The target was the fructose-subfamily IIA component of an Enterococcus PTS system, possibly a single domain of it: MITEEYIFVDSLLKNKAEALSFLAKESKRQGDATNVSEVEAAFILREEQGSTGMMDGFAIPHAKSSVIRRPFISVIKLREAIDWDSLDGQKIHTIIAMFIPENEAGTTHLTILSQVARMLMKEEFKKAIQAATSKTAVLQAMNQYLEGN

The starting binder was a 126-residue nanobody: DVQLVESGGGLVQAGGSLRVSCAASGRLSSNIIMGWFRQAPGKEREFVAAIDWSGGNTYYADSVKGRFTISRDSAKNTVYLQMNSLKPEDTAVYYCAALEITGDSGDSSFGLTTYWGQGTQVTVSS

Computed backbone of the complex, before any changes:
Amino acid sequence: MITEEYIFVDSLLKNKAEALSFLAKESKRQGDATNVSEVEAAFILREEQGSTGMMDGFAIPHAKSSVIRRPFISVIKLREAIDWDSLDGQKIHTIIAMFIPENEAGTTHLTILSQVARMLMKEEFKKAIQAATSKTAVLQAMNQYLEGN
Amino acid sequence: DVQLVESGGGLVQAGGSLRVSCAASGRLSSNIIMGWFRQAPGKEREFVAAIDWSGGNTYYADSVKGRFTISRDSAKNTVYLQMNSLKPEDTAVYYCAALEITGDSGDSSFGLTTYWGQGTQVTVSS
């Protein structure tokens, strides 16, 4: 579901559009999507239905598309926080992005999004991510707190 | 659509207790998290507590752990926040929120949809 190849620390992205574009490009570069523009459009379409900026500096953008080959998660820790129109008005320092194939949207999407949403309610997780400075530390925190309930 | 109505706010002395309630109307899916945010004057809105509607797992901000208890009454579609050992810094408008997770299109959004109540004022005097 998540690997170090999709974890980016100390990243410089200037705004939401740049972050979504980066995520789309990475998904194709790593062979998990077949078309950058369609992945990017899927992220934008979801954002237009309501901001994915959550709380305490986290955003959870997600894309559903037929050009996404498998479900996976990407994490970006930003060097400088950016605006994402979040629930609590805070700028975003950590992006947890979810990529969902069109044929798995009904079951996989509910499971993944549900797990991530619950994880963001846990203070211990948010502290662990904020303290993590390496891809390995971020991966460990993600794996420790990604559990169904 | 889900509609949320808070009640139970008021004025209380430091060290006292208060319970706020949030009644939900409309169609509730089983994949919903309900909870509370608060906003003090001049500050950003912050997370307080949440409860999974199915399963009953609870989540708390560090600032309220041990003092606040969130619970639900499924028969009344109501969430409660019991606030004990109140401090002046707990003074805020308390907003009920619901986070509904959907995978289908229809009229509902793909993904996570947030619903907000109107807020109820809690004032803790020194």
């Amino acid at each position: 579901m998540i690997t170090e190849e999709y974890i980016f620390v100390d990243s410089l992205l200037k705004n939401k559009a740049e972050a979504l574009s980066f995520l789309a490009k990475e998904s194709k570069r790593q062979g998990d999507a077949t078309n950058v523009s369609e992945v990017e459009a899927a992220f934008i379409l979801r954002e237009e239905q309501g901001s994915t900026g959550m709380m305490d500096g986290f955003a959870i953008p997600h894309a559903k598309s037929s050009v996404i080959r498998r479900p996976f998660i990407s994490v970006i820790k930003l060097r400088e926080a950016i605006d994402w129109d979040s629930l609590d008005g805070q700028k975003i320092h950590t992006i947890i992005a979810m990529f969902i194939p069109e044929n798995e949207a009904g079951t996989t999407h509910l499971t993944i999004l549900s797990q991530v949403a619950r994880m963001l309610m846990k203070e211990e997780f948010k502290k662990a991510i904020q303290a993590a400075t390496s891809k390995t530390a971020v991966l460990q925190a993600m794996n420790q707190y990604l559990e169904g309930n | 659509d889900v509609q949320l109505v808070e009640s139970g706010g008021g004025l209380v002395q430091a060290g006292g207790s208060l319970r706020v309630s949030c009644a939900a109307s409309g169609r509730l899916s089983s994949n919903i998290i309900m909870g509370w945010f608060r906003q003090a004057p001049g500050k950003e809105r912050e997370f307080v507590a949440a409860i999974d509607w199915s399963g009953g797992n609870t989540y708390y901000a560090d600032s309220v752990k041990g003092r606040f208890t969130i619970s639900r009454d499924s028969a009344k579609n109501t969430v409660y926040l019991q606030m004990n050992s109140l401090k002046p810094e707990d003074t805020a408008v308390y907003y009920c929120a619901a986070l509904e997770i959907t995978g289908d299109s229809g009229d509902s959004s793909f993904g996570l949809t947030t619903y907000w109540g109107q807020g109820t004022q809690v004032t803790v005097s020194s």

The site comprised helical target residues, including Arg46, Gln49 and a stretch from His109 to Met121, the strand residues His62 and Lys64, and loops bearing Met54, Met55, Asp56 and Leu87. The binder's CDR1 and CDR2 faced the target between Ser114 and Lys122, CDR3 reached Arg46, His62 and His109, and the framework rested on Met55 and Leu87. Numbering ran sequentially along each chain, without an antibody scheme. All structures and effects on binding were computed, and none was measured. Each variant was built on, and compared with, the current lead, initially the starting binder.

The edit p.Gly111Asn in CDR3 was predicted to weaken binding. Glycine had grazed target Arg46, His62, His109 and Leu113, whereas asparagine brushed only Arg46 and Gln49. The neighbouring binder Phe110 lost its packing on Arg46 and its backbone hydrogen bond to Gln49. Despite new packing elsewhere in the loop, this suggested that a side chain here disturbed the fit of CDR3.

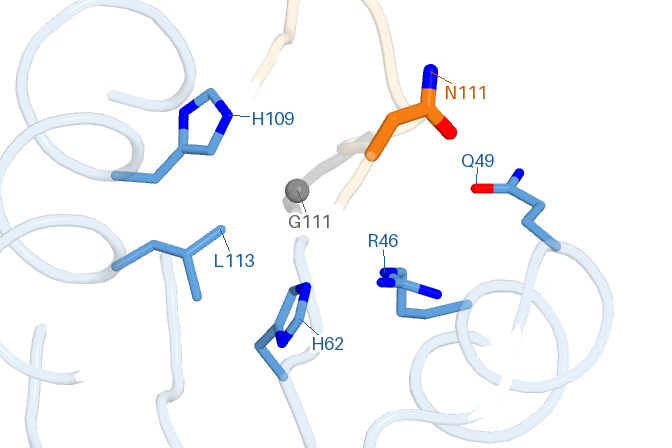
The p.Gly111Asn edit beside target Arg46, Gln49, His62 and His109, with the old residue gray, the new one orange and the target blue. Here and below, any dashes link polar atoms that lie close in one sampled model; the discussion ignores those that don't recur across predictions.

With p.Phe110Tyr, also in CDR3, the modelled interface was essentially unchanged. Tyrosine kept the backbone hydrogen bonds to target Arg46 and Gln49 and the packing on Lys64 and His109, though not that on Arg46 and His62. Either aromatic ring apparently served, and phenylalanine was retained.

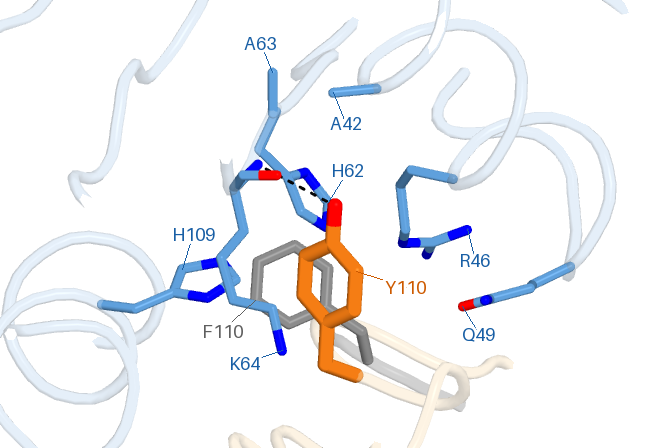
The p.Phe110Tyr edit among target Arg46, Gln49, His62, Lys64 and His109.

The CDR3 edit p.Leu99Asn caused a large predicted loss, and the complex could not be modelled reliably. Leucine had made only glancing contact with target Met54 and Met121. A polar amide may have been poorly suited to these nonpolar surroundings, or leucine may have supported the loop itself.

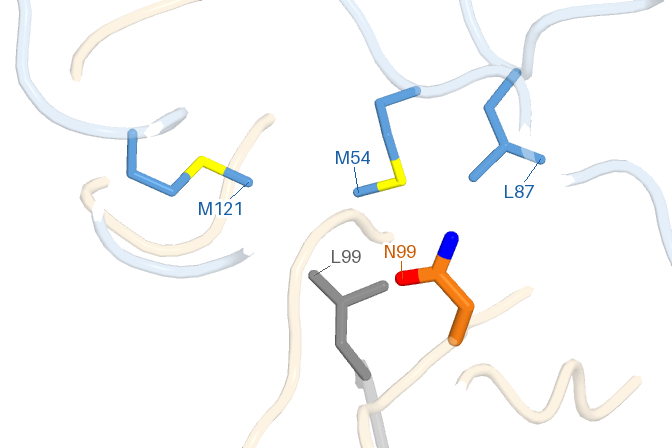
The p.Leu99Asn edit near target Met54, Leu87 and Met121.

For p.Asp52Gly in CDR2, binding was predicted to be far worse, with no dependable placement on the target. Aspartate had packed against target Arg118 and formed a salt bridge with it. Glycine could do neither, which pointed to this charge pair as an anchor.

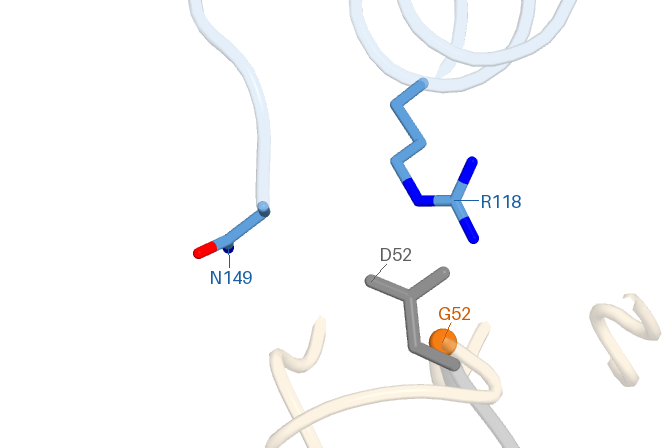
The p.Asp52Gly variant laid onto the earlier design's pose, with target Arg118 and Asn149.

The edit p.Thr102Asp in CDR3 was predicted to be neutral. Threonine's backbone hydrogen bond to target His109 gave way to a faint contact with Leu110, and binder Lys65 lost its salt bridge to target Glu124. Neither interaction appeared essential, and the lead stood.

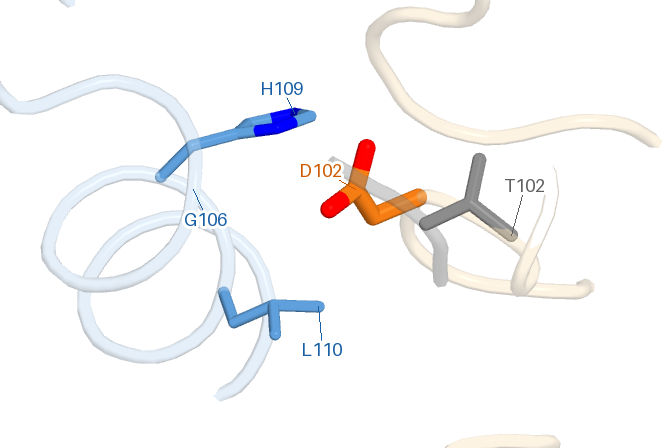
The p.Thr102Asp edit beside target Gly106, His109 and Leu110.

Under p.Tyr59Asn/p.Phe110Thr/p.Gly111Leu, the modelled interface deteriorated severely, and no credible binding mode remained. The edits removed the CDR2 ring that had lain on target Met121 and Lys122, removed the CDR3 ring beside His62 and His109, and put a bulky residue in place of glycine. Any of these could have been responsible.

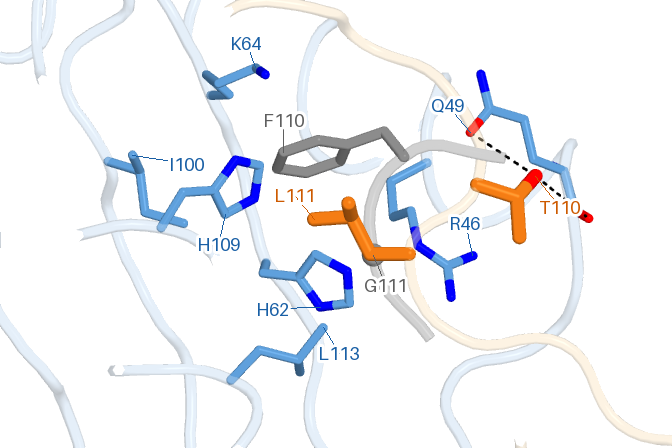
The p.Phe110Thr/p.Gly111Leu edits among target Arg46, His62, Lys64, His109 and Leu113.

The CDR3 edit p.Ser109Tyr brought no appreciable predicted change and was not adopted. Tyrosine packed on target Gln49, which serine had scarcely reached, but binder Phe110 ceased to pack on Arg46. The two effects may have cancelled.

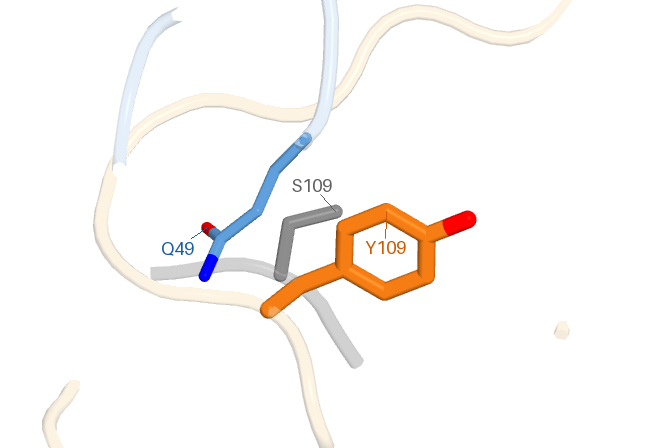
The p.Ser109Tyr edit next to target Gln49.

In CDR1, p.Ile33Glu was predicted to be strongly deleterious, leaving the binder's placement uncertain. Isoleucine had packed on target Arg118. Although glutamate offered the opposite charge to arginine, this position probably needed nonpolar contact, and a carboxylate would be costly to bury against the helix.

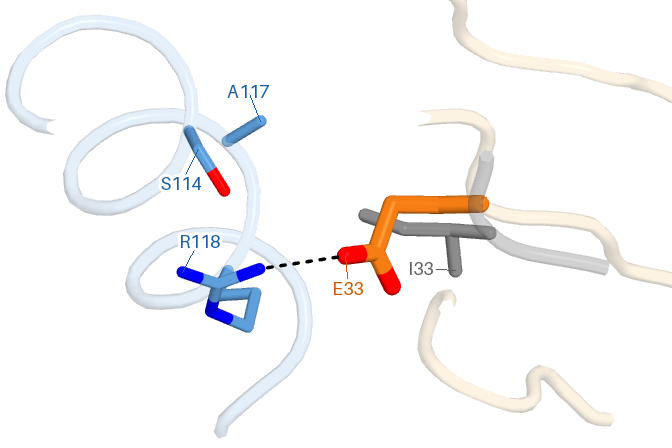
The p.Ile33Glu edit facing target Ser114, Ala117 and Arg118.

The CDR2 edit p.Tyr59Lys was predicted to strengthen binding and became the current lead. Tyrosine had packed on target Met121 and Lys122. Lysine kept the Met121 contact and formed salt bridges with Asp56 and Glu123, although it lay near the like-charged Lys126. The binder also shifted: its Ile33 moved from target Arg118 to Ala117, its Ala50 met Met121, and its Ser54 hydrogen-bonded to Arg118, while its Asn31 lost a hydrogen bond to Ser114. The gain could have reflected this repositioning as much as the new charge pairs.

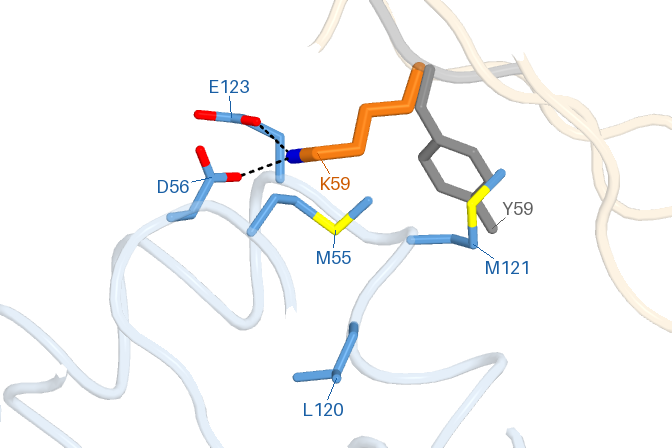
The p.Tyr59Lys edit near target Asp56, Met121 and Glu123, with the old binder laid onto the new pose.

With p.Thr113Phe in CDR3, the modelled interface improved, and the edit was carried forward. Threonine had hardly reached target Arg46, whereas phenylalanine packed on both Arg46 and Gln49. Binder Lys59 also gained contact with target Met55. A flat ring against these long polar side chains seemed to outweigh the backbone hydrogen bonds that binder Phe110 lost to them.

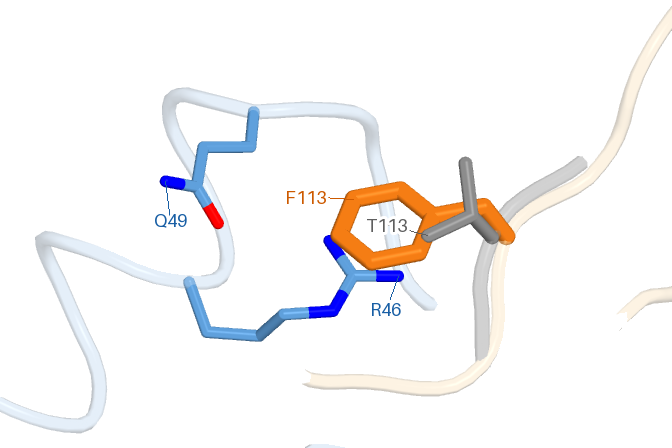
The p.Thr113Phe edit against target Arg46 and Gln49.

The variant p.Lys59Val/p.Gly106Glu/p.Leu112Ile was predicted to bind worse. Valine still packed on target Met121 but could not form the salt bridges to Asp56 and Glu123, and binder Ala50 lost Met121. In CDR3, the glutamate found no stable partner, while isoleucine kept the backbone hydrogen bonds to target Arg46 and His62 and added packing on Ile60 and His62. The loss could not be assigned to one edit.

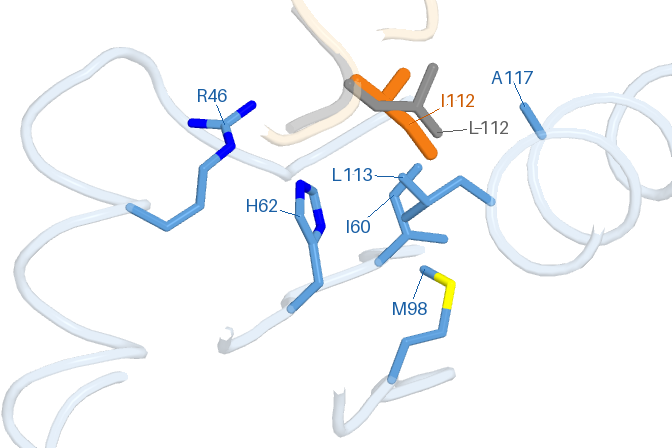
The p.Leu112Ile edit among target Arg46, Ile60, His62 and Leu113.

The combination p.Leu28Thr/p.Leu99Trp/p.Thr114Val gave a predicted gain and became the current lead. Binder position 28, in CDR1, had no consistent target contact before or after. In CDR3, tryptophan packed on target Met55 and Leu87, where leucine had merely skimmed Met54 and Ala117, and valine added Met54 to threonine's contact with Leu87. Binder Ile32 also gained packing on target Ser114. Fuller coverage of the hydrophobic loops was a plausible explanation, although no edit was tested alone.

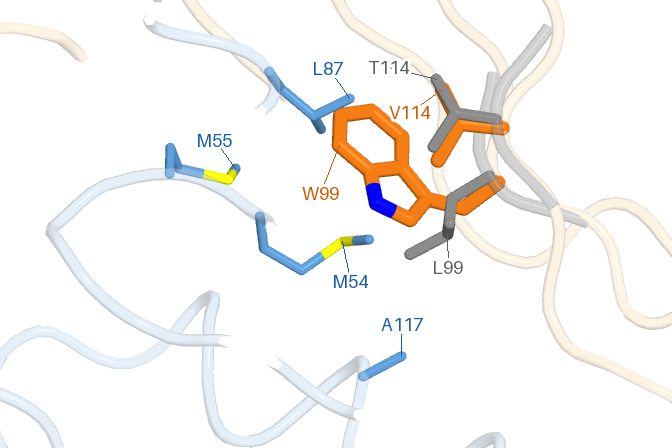
The p.Leu99Trp/p.Thr114Val edits near target Met54, Met55, Leu87 and Ala117.

For p.Asn57Trp/p.Phe110Asn/p.Phe113Leu, the predicted loss was large. The CDR2 tryptophan made no lasting contact, whereas asparagine had grazed target Met121 and Lys122. In CDR3, Asn110 failed to reproduce phenylalanine's packing on target Lys64, His109 and Leu113, and Leu113 of the binder only brushed target Arg46 and Gln49. Removing both rings probably left the loop with too little contact surface.

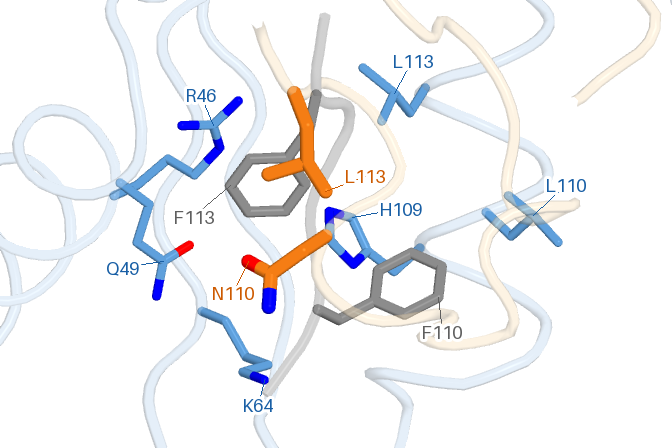
The p.Phe110Asn/p.Phe113Leu edits among target Arg46, Gln49, Lys64, His109 and Leu113.

The CDR3 edits p.Ser105Phe/p.Leu112Ile/p.Phe113Met were predicted to weaken binding greatly. The new phenylalanine did not engage the target. Isoleucine kept the backbone hydrogen bonds but exchanged packing on target Ala117 for Leu113, and methionine held Gln49 without Arg46. Farther away, binder Asp52 lost its salt bridge to target Arg118, and binder Arg45 its hydrogen bond to the Leu87 backbone. These distant losses may have mattered, but their cause was unclear.

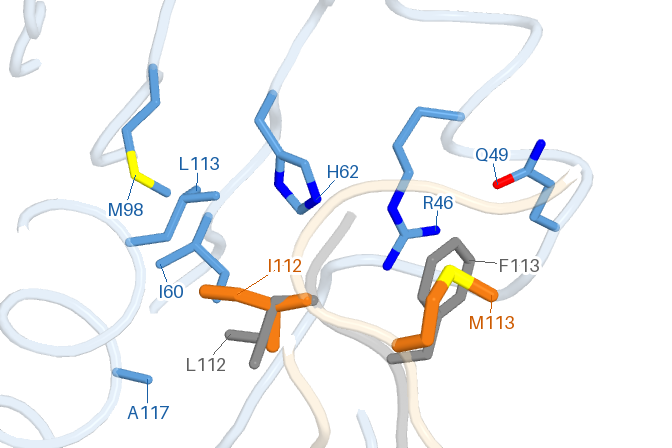
The p.Leu112Ile/p.Phe113Met edits near target Arg46, Gln49, Ile60, His62 and Leu113.

The reversion p.Lys59Tyr was predicted to be neutral, and lysine was kept. Tyrosine returned to target Met121 and Lys122, giving up Met55 and the salt bridges to Asp56 and Glu123, while binder Trp99 switched from Met55 to Met121. Lysine's earlier advantage thus appeared to depend on the rest of the binder, with aromatic packing now an adequate substitute.

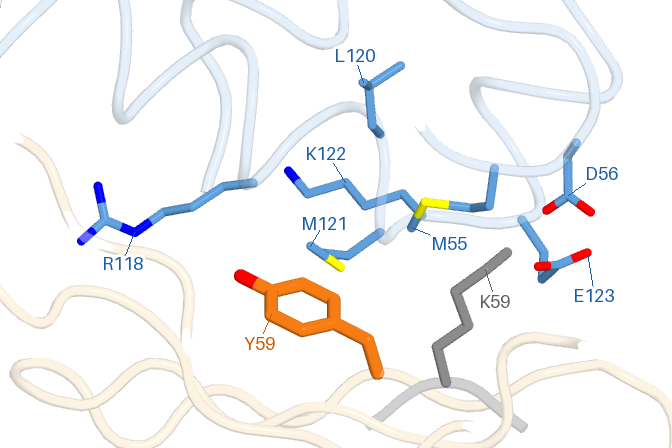
The p.Lys59Tyr edit beside target Met55, Asp56, Met121, Lys122 and Glu123.

With p.Lys59Tyr/p.Asp107Arg/p.Phe110Asp, the modelled interface deteriorated sharply. Because the reversion alone had been neutral, the CDR3 edits were the likelier cause. Arginine lost the original aspartate's slight contact with target Lys64. Asp110 still packed on target Lys64 and His109 but not on the hydrophobic Leu113. The binder shifted, and its framework residues Phe37 and Arg45 lost their hold on target Leu87.

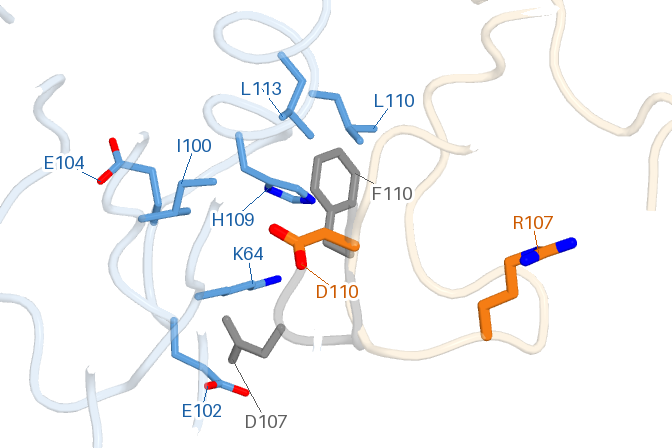
The p.Asp107Arg/p.Phe110Asp edits near target Lys64, Ile100, His109 and Leu113.

The variant p.Ile101Leu/p.Gly111Trp/p.Phe113Trp was predicted to bind far worse and yielded no trustworthy complex. All the edits lay in CDR3, where Ile101 had packed on target Leu110, Leu113 and Ser114, and Phe113 on Arg46 and Gln49. Crowding by tryptophan at binder position 111 would fit the earlier results there, but the other edits could also have contributed.

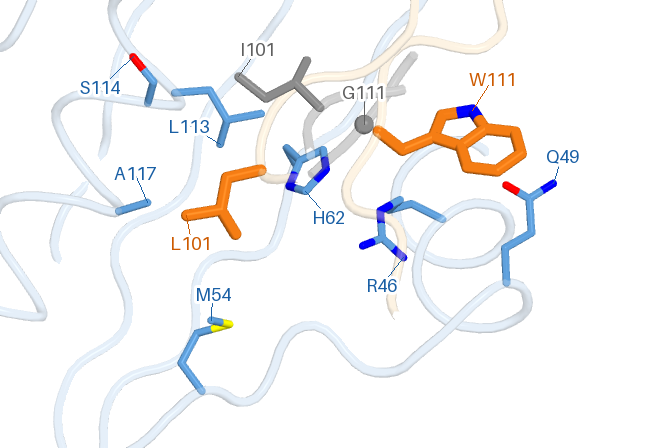
The p.Ile101Leu/p.Gly111Trp edits among target Arg46, His62, Leu113 and Ser114.

The edits p.Ser54Ile/p.Gly55Asp/p.Thr102Glu were predicted to be beneficial and were carried forward. In CDR2, isoleucine replaced serine's hydrogen bond to target Arg118 with packing, and aspartate formed salt bridges with Arg118 and Lys122 where glycine had had no regular partner. The CDR3 glutamate only grazed target Leu110, and binder Phe110 regained packing on His62. Better complementarity to the basic patch was a likely reason, though the individual contributions were not separated.

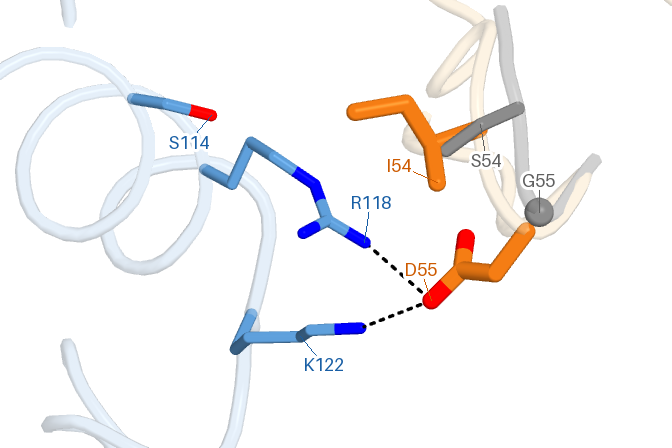
The p.Ser54Ile/p.Gly55Asp edits facing target Ser114, Arg118 and Lys122.

This variant was the best overall, with a confidently modelled interface and far better predicted binding than the start. It carried p.Leu28Thr/p.Ser54Ile/p.Gly55Asp/p.Tyr59Lys/p.Leu99Trp/p.Thr102Glu/p.Thr113Phe/p.Thr114Val.

Its sequence was: DVQLVESGGGLVQAGGSLRVSCAASGRTSSNIIMGWFRQAPGKEREFVAAIDWIDGNTKYADSVKGRFTISRDSAKNTVYLQMNSLKPEDTAVYYCAAWEIEGDSGDSSFGLFVYWGQGTQVTVSS

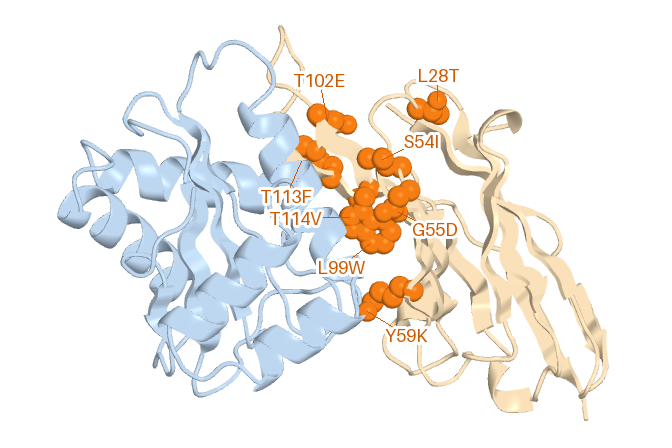
The whole final complex, with the target pale blue, the binder pale orange and side chains that differ from the start as orange spheres.

The predictions favored a binder that met target Arg118 with both negative charge and nonpolar packing. Binder Asp52 and Ile33 were central, with Ile54 and Asp55 supported as part of a group. Over target Met54, Met55 and Leu87, they favored hydrophobic residues, namely binder Trp99 and Val114 alongside framework Phe37, Phe47 and Trp116. In CDR3, they favored an aromatic ring at position 110 against target His62, Lys64 and His109, and phenylalanine at 113 against Arg46 and Gln49. Between these, Gly111 was best left alone, and Leu112 supplied backbone hydrogen bonds, while Ile101 packed on the target helix. Binder position 59 accepted lysine or tyrosine over target Met121 in the later lead, and positions 102 and 109 tolerated the single edits tried.

The predictions argued against removing the acid at binder position 52, placing charge at 33 or a small polar group at 99, and adding a side chain at 111. On the evidence of combined edits only, they also disfavored giving up the aromatic rings at binder positions 110 and 113.